# Side-chain substitutions in a minibinder for a DUF4440 domain-containing protein

The starting design is a 63-residue minibinder with two main helices and a short tail after the second. How it sits on its target, a DUF4440 domain-containing protein, is uncertain, because the prediction gives it no reliable placement. All the structures and binding outcomes here come from computation, and none has been measured.

Target sequence: MSPTSHRDRERNGHPAEPDLVTAPELLPVLEALRRREPIFHRPGFGSRRADFERMVEADFWEVGASGLRYSRAHVLDVLEHRAPDPAEHGWTTRDFHCRELGPDTYLLTYTLEQGERVSRRSTIWRRRADDWVILFHQGTLVAAS

Starting design: MKVDMTGMTEEEEYLAQLIVRFTDMFIAEKEAEGIKPEDWSEEDKEEYFKVLYRNILYRFNMF

Predicted starting complex, target first:
């Protein structure tokens, strides 16, 4: 029997987080993709529009942390004109998990911390010969307390 | 620029920090060119708002 109402327990108690473990055969894929995340914020993979164009599939689109949807074209235009922000060096990533969705197609999930702003990120990647392209990105803010 | 963040939510504080950093960056860039904020042309003001929009939209809404 629940000592507190079902609604109160679910609201105040945190359900157990999933215990996500990447299959050992996917660890090389996880490492390759982890180095690219957060996508568009790793200067070693390039920071010019042409670099971003090579990173994304032709039908790429995303859901921003705001919940708004953005086209490939709009994302590329914004990335081309943004300024560097040194505060990004303080960002951290954790909780990486990788699963295979099909041939050369993978779902990568992780947690991004931008100071006290916490979000969960989901990205879908395809392997193309010696490189990787992203076809989907979604951010979801973790509710603030 | 100094902003009192008392009572802001985490998202409001993040937005305010973005505004402060990119405003300070733009001011510093113009002052290095010899242009103080009181002397910004209409083109400078338009550029300022574009800088804020591009950098804040990306970090706050799109990413």
């Amino acid at each position: 029997m629940s000592p507190t109402s079902h609604r109160d327990r679910e609201r105040n108690g945190h359900p157990a987080e999933p215990d996500l473990v990447t299959a050992p055969e996917l660890l090389p894929v996880l490492e390759a993709l982890r180095r690219r995340e957060p996508i568009f914020h790793r200067p070693g993979f390039g920071s010019r529009r042409a670099d971003f164009e090579r990173m994304v599939e032709a039908d790429f689109w995303e859901v921003g942390a705001s919940g708004l949807r953005y086209s490939r074209a709009h994302v590329l235009d914004v990335l081309e004109h943004r300024a560097p922000d040194p505060a990004e060096h303080g960002w951290t990533t954790r909780d990486f998990h990788c699963r295979e969705l099909g041939p050369d197609t993978y779902l990568l999930t992780y947690t991004l911390e931008q100071g006290e702003r916490v979000s969960r990120r989901s990205t879908i990647w395809r392997r193309r010969a010696d490189d990787w392209v992203i076809l989907f990105h979604q951010g979801t803010l973790v509710a603030a307390s | 620029m100094k902003v009192d963040m008392t009572g802001m939510t985490e998202e409001e504080e993040y937005l305010a920090q973005l505004i402060v950093r990119f405003t300070d960056m733009f001011i510093a860039e113009k002052e290095a060119e010899g242009i103080k904020p009181e002397d910004w042309s209409e083109e400078d003001k338009e550029e300022y708002f574009k800088v804020l929009y591009r950098n804040i939209l990306y970090r706050f809404n799109m990413f």

Each candidate makes one substitution in the working design, the best sequence up to that point, and is compared with it.

## Glu10Tyr

Predicted binding is about the same with Glu10Tyr. The substitution trades a negative charge in the binder's first helix for an aromatic ring, but neither version has a dependable position on the target, so there are no contacts to compare. Glu10 stays.

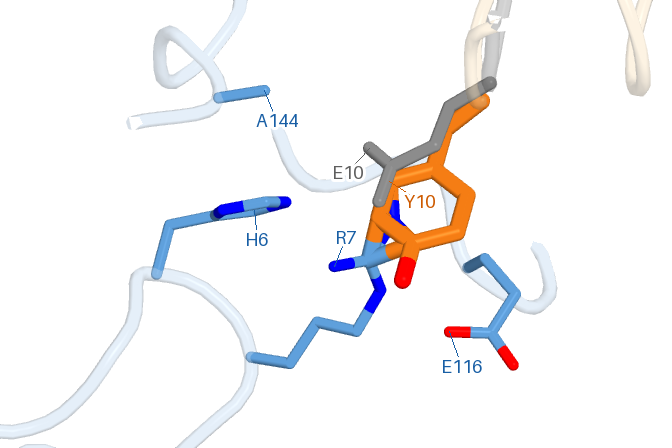
Glu10Tyr, with the old side chain in gray, the new one in orange, and target residues His6, Arg7, Glu116 and Ala144 in blue. Here and below, any dashes link polar atoms that lie close in one sampled model; some don't hold up in repeat predictions, and the text doesn't count them.

## Met62Phe

The Met62Phe candidate is predicted to bind more weakly. A rigid ring replaces a flexible, nonpolar side chain in the binder's tail. With the placement uncertain both before and after, contacts cannot explain the decline, and the methionine is retained.

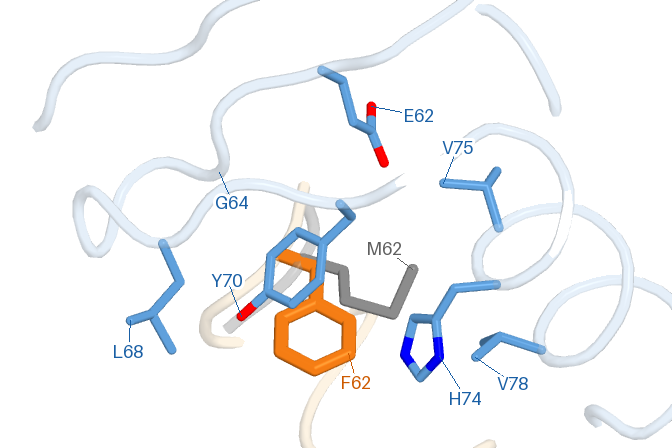
Met62Phe among target residues including Tyr70, His74, Val75 and Val78.

## Arg21Lys

Computed binding goes down with Arg21Lys. This first-helix position keeps its positive charge while exchanging arginine's broad guanidinium group for a compact amine. The binder still lacks a trustworthy placement, which leaves the cause open. Arg21 remains.

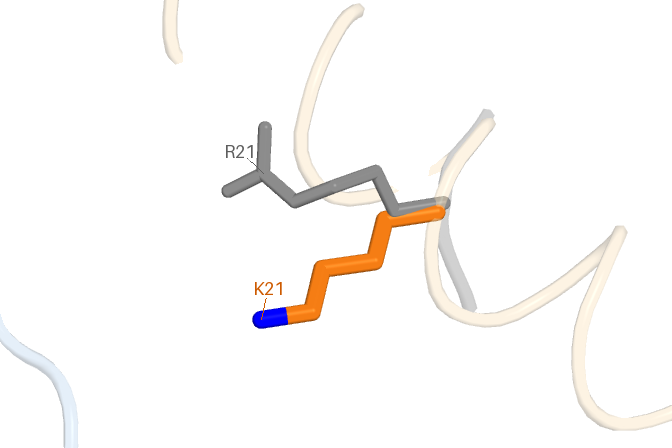
Arg21Lys, with the old binder laid onto the new pose and no target residue near enough to draw.

## Tyr14Gln

Tyr14Gln has a negative predicted effect. Glutamine puts a flexible polar amide where the first helix had an aromatic ring. Neither version settles convincingly on the target, so no particular contact can be blamed, and the starting sequence is still the working design.

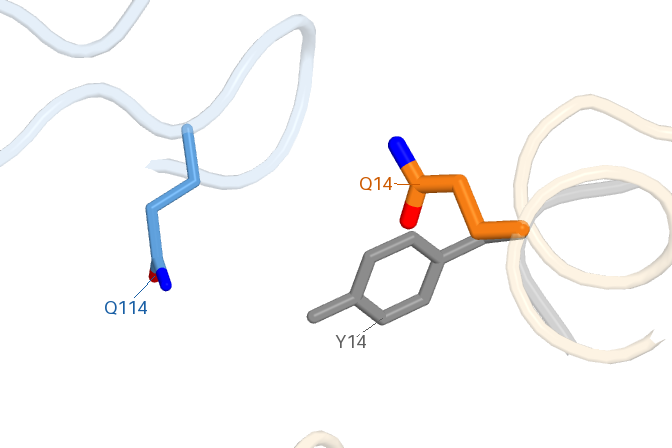
Tyr14Gln near target Gln114, with the old binder superimposed on the new pose.

## Tyr14Phe

Predicted affinity rises with Tyr14Phe. The binder now takes up a well-defined position, with Phe14 resting against the target's Gln114 and Arg117, both in strands.

Although these target residues are polar, each has methylene groups and a flat end group that a ring can lie against. Phenylalanine differs from tyrosine only in lacking the hydroxyl, so a reasonable inference is that the ring suits this surface, while the hydroxyl crowds it or is costly to remove from water. Tyr14Phe is carried forward.

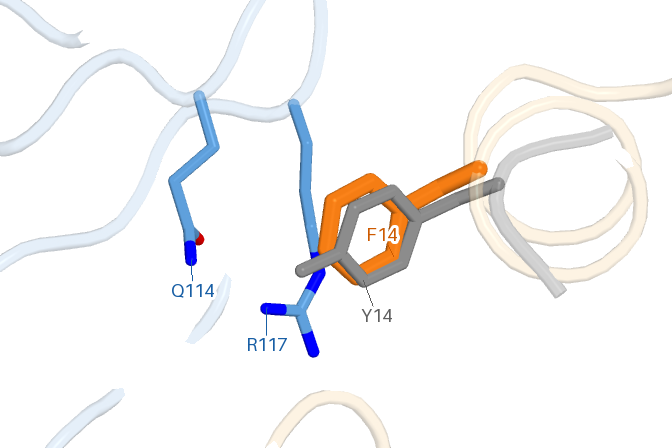
Tyr14Phe beside the target's Gln114 and Arg117.

## Asn55Leu

Predicted binding is far weaker with Asn55Leu. In the working design, Asn55 of the second helix touches target Ala83 and hydrogen-bonds to its backbone. With leucine there, the binder can no longer be placed reliably.

Leucine is close to asparagine in size, but its side chain cannot form hydrogen bonds. It may cover a polar backbone group without offering it a partner. Asn55 is kept.

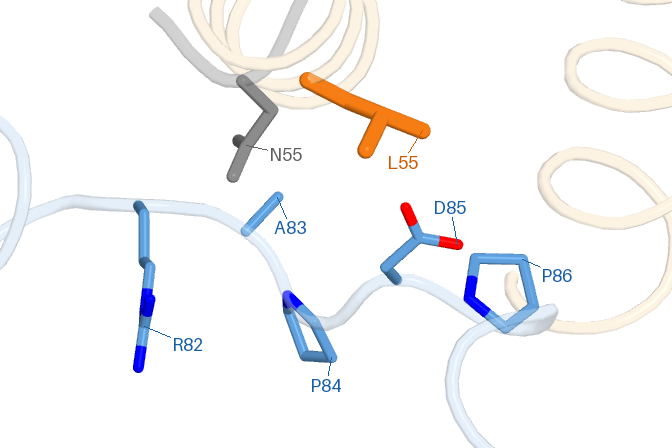
Asn55Leu alongside the target loop from Arg82 to Pro86.

## Arg54Tyr

The Arg54Tyr candidate is predicted to bind much more tightly. Arginine at this second-helix position leans on target His81, whereas tyrosine meets both His81 and Val78 along a target helix. A flat, neutral ring plausibly covers that partly nonpolar surface better, and it removes a positive charge from the neighborhood of target Arg82.

The wider interface shifts too. Binder Glu10 moves away from the like charge of target Glu116 and touches Ala144, while binder Arg21 and Asn55 reach target Asp85 and Arg82, respectively. Binder Tyr58 gives up its packing against target His41 and Val78. Arg54Tyr joins the working design.

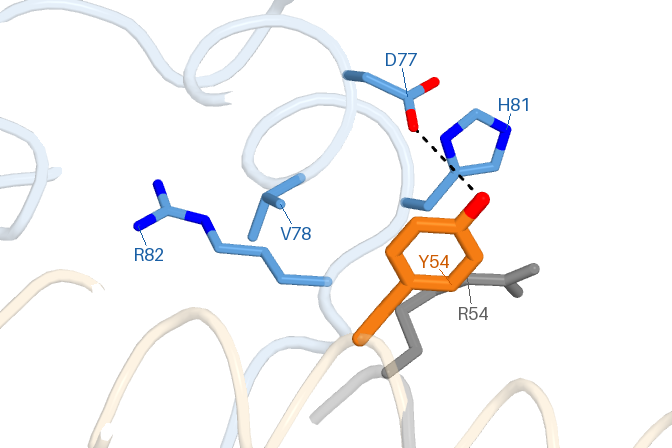
Arg54Tyr with target residues Asp77, Val78, His81 and Arg82.

## Asn55Gln

With Asn55Gln, predicted affinity falls. Glutamine still touches target Ala83, but it loses asparagine's hydrogen bond to that backbone and its contact with target Arg82. Among other shifts, binder Arg59 lets go of target Trp91 and Gln114.

Both side chains end in an amide, which suggests a problem of reach: an extra methylene may carry the group past its partner. The substitution is dropped.

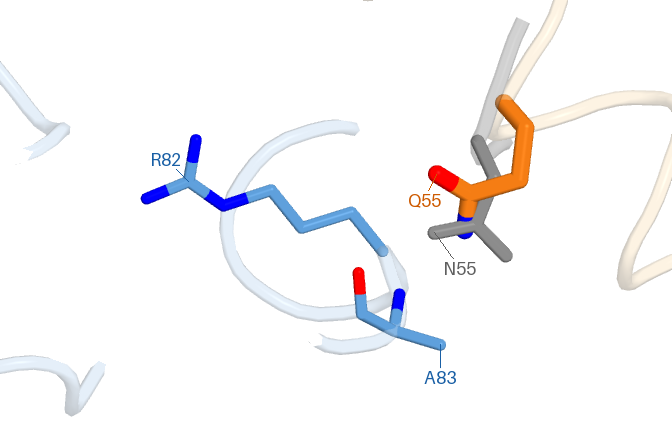
Asn55Gln next to the target's Arg82 and Ala83.

## Phe14Ala

Computed binding goes down sharply with Phe14Ala. The ring that lay against target Gln114 and Arg117 is cut back to a methyl group, and the binder's placement becomes uncertain. Alanine generally suits helices, so the missing contact surface is a likelier cause than a disturbed fold. Phe14 stays.

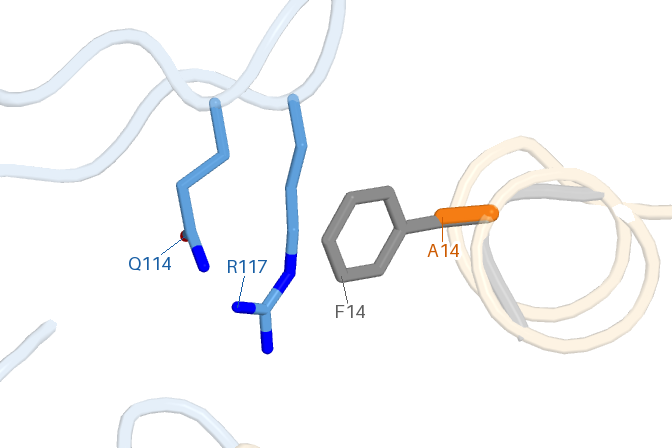
Phe14Ala laid onto the working design's pose, with target Gln114 and Arg117.

## Tyr53Lys

Tyr53Lys leaves predicted affinity essentially unchanged. The tyrosine, in the second helix, only grazes target His74, and lysine finds no consistent partner. This position seems to lie at the margin of the interface, where quite different side chains can be tolerated. The working design keeps Tyr53.

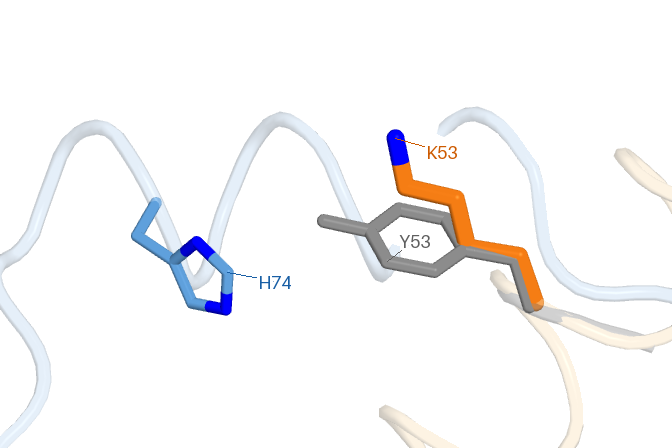
Tyr53Lys near the target's His74.

## Tyr58Leu

The predicted effect of Tyr58Leu is roughly neutral. From the second helix, Tyr58 hydrogen-bonds to target His41 and Arg82 and lies against Leu79, Arg82 and Trp91. Leucine gives up the hydrogen bonds and the Trp91 contact, but fits against target His41, Val78, Leu79 and Arg82.

Neighboring contacts are traded as well, with binder Leu57 meeting target Tyr70 as binder Asn61 leaves it. The new nonpolar packing may offset what is lost, so a well-connected residue is not necessarily irreplaceable. With no clear gain, Tyr58 remains.

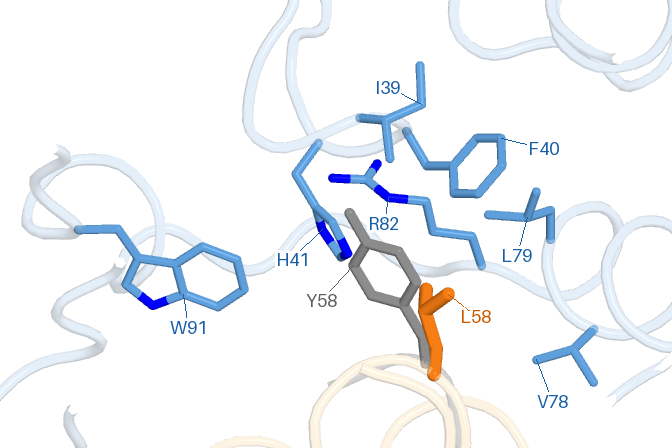
Tyr58Leu among target residues including His41, Val78, Leu79, Arg82 and Trp91.

## Phe14Glu

Phe14Glu is predicted to make binding much weaker. The ring's packing against target Gln114 and Arg117 is gone, and no dependable arrangement of the complex takes its place. Glutamate could in principle pair with that arginine, but an opposite charge appears to be a poor replacement for a broad nonpolar face here. The candidate is set aside.

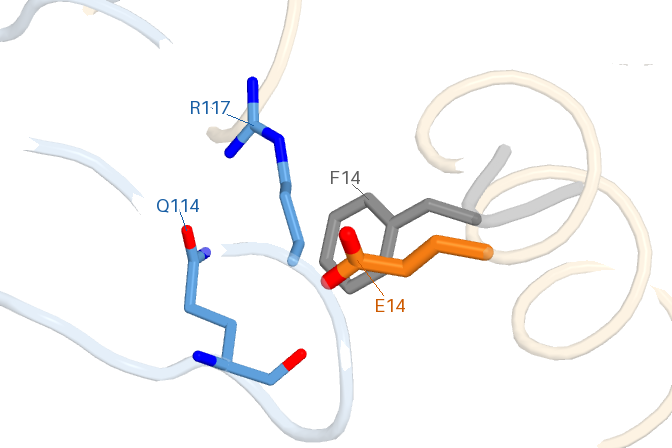
Phe14Glu superimposed on the working design's pose, beside target Gln114 and Arg117.

## Leu57Gln

Computed binding goes up with Leu57Gln. Leucine at this second-helix position contacts target Val78. Glutamine preserves that contact and adds a hydrogen bond to target His74, while binder Phe60 gains packing against target Arg117.

His74 and Val78 lie one turn apart on the target helix, putting a polar group beside a nonpolar one. Glutamine probably serves both, with its amide for the histidine and its carbon stem for the valine. Leu57Gln is carried forward.

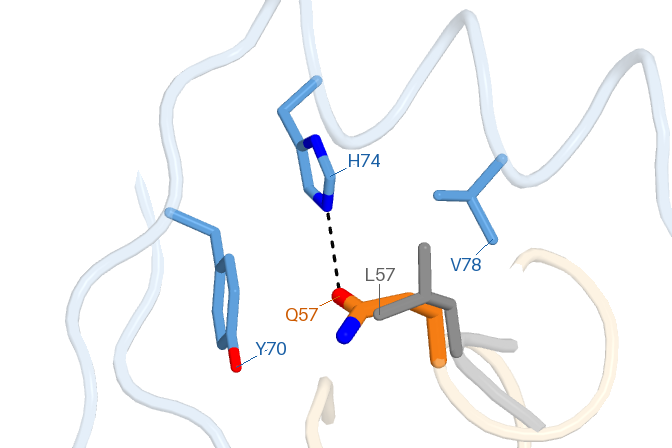
Leu57Gln with the target's Tyr70, His74 and Val78.

## Met62Gln

Predicted affinity falls steeply with Met62Gln. In the working design, the tail's methionine nestles against target Val75 and Val78. Glutamine instead hydrogen-bonds to target Glu62 and His74 and touches Tyr70, and binder Gln57 loses its hold on target His74 and Val78.

The new hydrogen bonds apparently cannot repay the lost hydrophobic packing, perhaps because such polar groups already bond well with water. The two glutamines may also compete for His74. Met62 is retained.

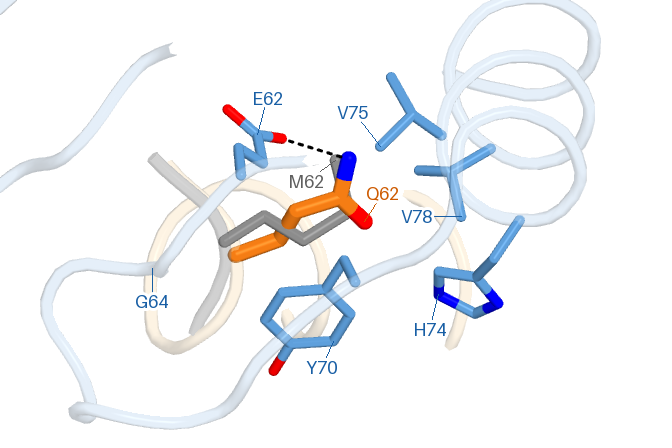
Met62Gln amid target residues including Glu62, Tyr70, His74, Val75 and Val78.

## Asn55Glu

Asn55Glu has a strongly negative predicted effect. Glutamate still hydrogen-bonds to the backbone of target Ala83, but it no longer packs against that residue or Arg82. Binder Arg21 loses a salt bridge to target Asp85, and binder Phe22 loses contact with the same aspartate, although binder Arg59 gains a salt bridge to it.

A longer, charged side chain seems to upset the fit along this target loop even when a hydrogen bond survives. The working design keeps its asparagine.

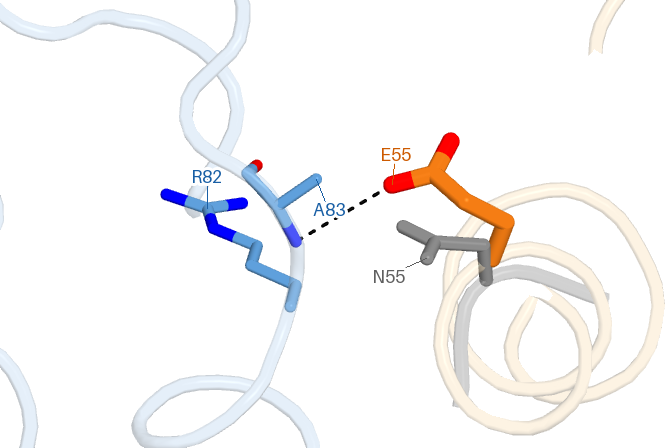
Asn55Glu beside target residues Arg82 and Ala83.

## Arg59His

The binder is predicted to bind more weakly with Arg59His. Near the end of the second helix, Arg59 lies against target Glu88 and Trp91, forms a salt bridge with Glu88, and hydrogen-bonds to the Ala83 backbone. Its own backbone bonds to target Gln114.

Of these interactions, histidine keeps only the bond to Ala83, and it rests against target Pro84 and Asp85 instead. Being shorter and mostly uncharged, it probably cannot span the site or complement Glu88 as arginine does. Arg59 stays.

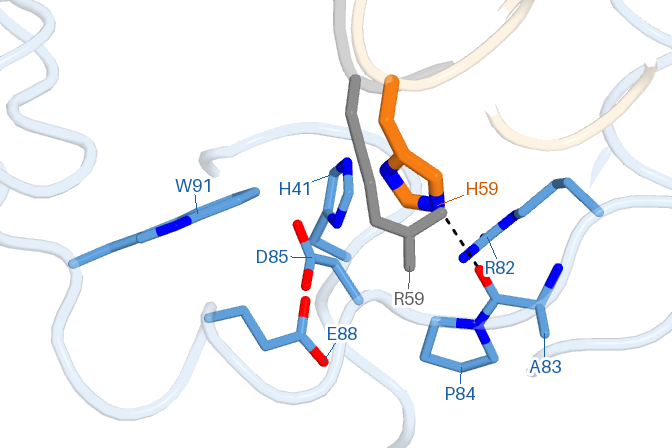
Arg59His with target residues including Ala83, Pro84, Asp85, Glu88 and Trp91.

## Phe14Leu

Phe14Leu brings a large fall in predicted affinity. Leucine touches target Gln114 and Arg117 just as phenylalanine does, so its partners alone do not explain the result. Elsewhere, binder Glu10 shifts from target Ala144 to Glu116, and binder Phe22 parts from target Asp85.

A branched side chain may seat the first helix differently from a flat ring. Together with the tyrosine, glutamine, alanine and glutamate variants, this points to a preference for a plain aromatic ring, and Phe14 is kept.

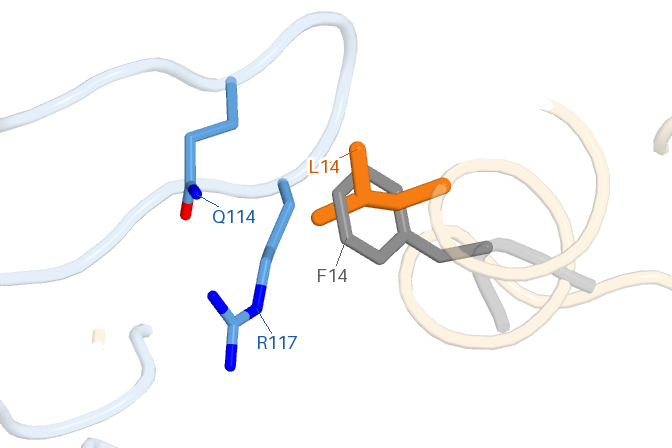
Phe14Leu next to the target's Gln114 and Arg117.

## Phe22Leu

Predicted binding is much weaker with Phe22Leu. From the first helix, phenylalanine reaches target Asp85, while leucine makes no lasting contact with the target. Binder Arg59 picks up a salt bridge to Asp85, and binder Tyr58 loses contact with target Trp91.

These changes seem modest for so large an effect. The ring might also brace the binder's helices against each other, though the interface contacts cannot establish that. Phe22 remains.

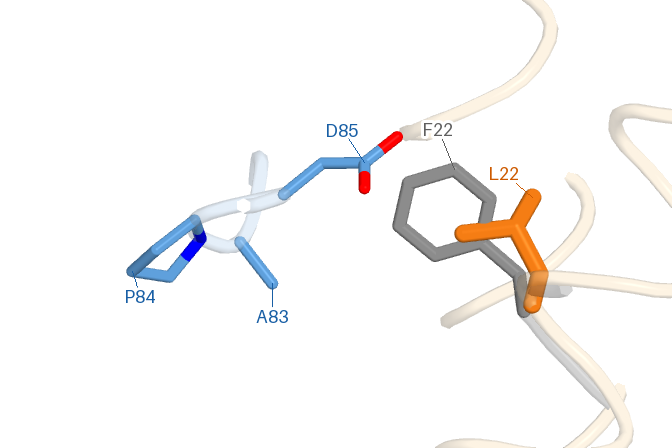
Phe22Leu near target loop residues Ala83, Pro84 and Asp85.

## Asn55Ser

With Asn55Ser, computed binding goes down. Serine maintains a hydrogen bond to the backbone of target Ala83 but lacks asparagine's packing against Arg82 and Ala83. Binder Tyr58 also loses its hydrogen bond to target His41, and binder Phe60 its packing against target Arg117.

Of the side chains tried here, only asparagine both bonds to this loop and packs against it, which may be why the predictions prefer it. The substitution is not adopted.

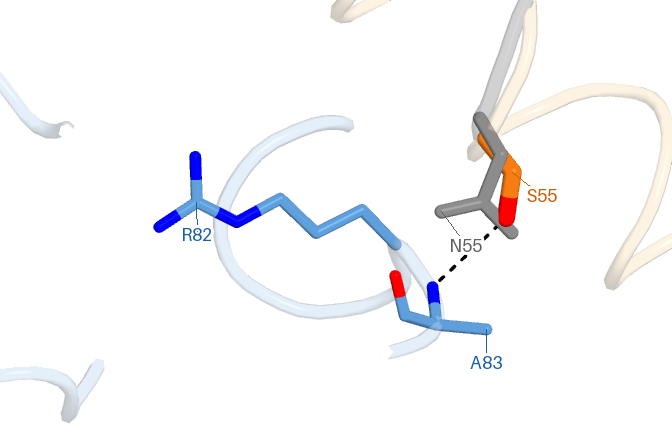
Asn55Ser with the target's Arg82 and Ala83.

## Tyr14Phe + Arg54Tyr + Leu57Gln

The best design overall carries Tyr14Phe + Arg54Tyr + Leu57Gln. It is predicted to bind far more tightly than the starting design, and its interface is modelled with confidence.

Final design: MKVDMTGMTEEEEFLAQLIVRFTDMFIAEKEAEGIKPEDWSEEDKEEYFKVLYYNIQYRFNMF

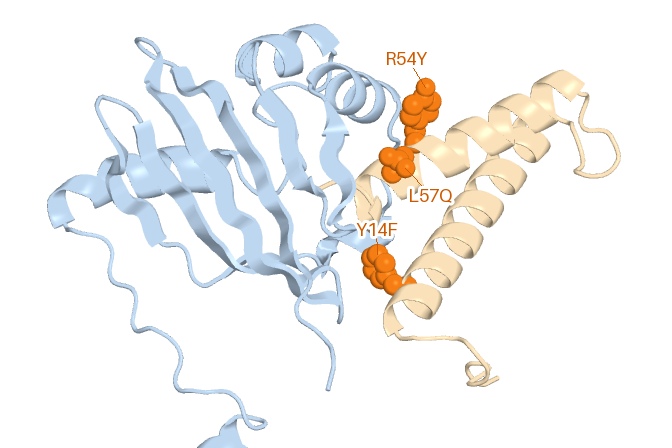
The whole final complex, with the target in pale blue, the binder in pale orange, and the side chains of Phe14, Tyr54 and Gln57 as orange spheres.

## What this target wants from a binder

On the binder's first helix, the predictions favor phenylalanine at position 14, against target Gln114 and Arg117, and at position 22, by target Asp85. Binder Glu11 and Arg21 add salt bridges to target Arg117 and Asp85, respectively, although Glu11 is untested.

Facing the target helix from His74 to His81, they favor an aromatic ring at binder position 54, a side chain that can both pack and hydrogen-bond at 57, and a flexible nonpolar one at 62. Along the target segment that follows, they prefer asparagine's short, neutral amide at binder position 55 and arginine's length and charge at 59. The binder's terminal Phe63, also untested, bonds through its backbone to target Ala65 and Arg121. There is more freedom at binder positions 53 and 58, which tolerate lysine and leucine, respectively.

The predictions argue against replacing Phe14 or Phe22 with a smaller side chain, adding a hydroxyl at position 14, changing the length or polarity of Asn55, or exchanging Met62's nonpolar packing for hydrogen bonds. Polar contacts appear most useful on this surface when they come with a close fit and leave the surrounding packing intact.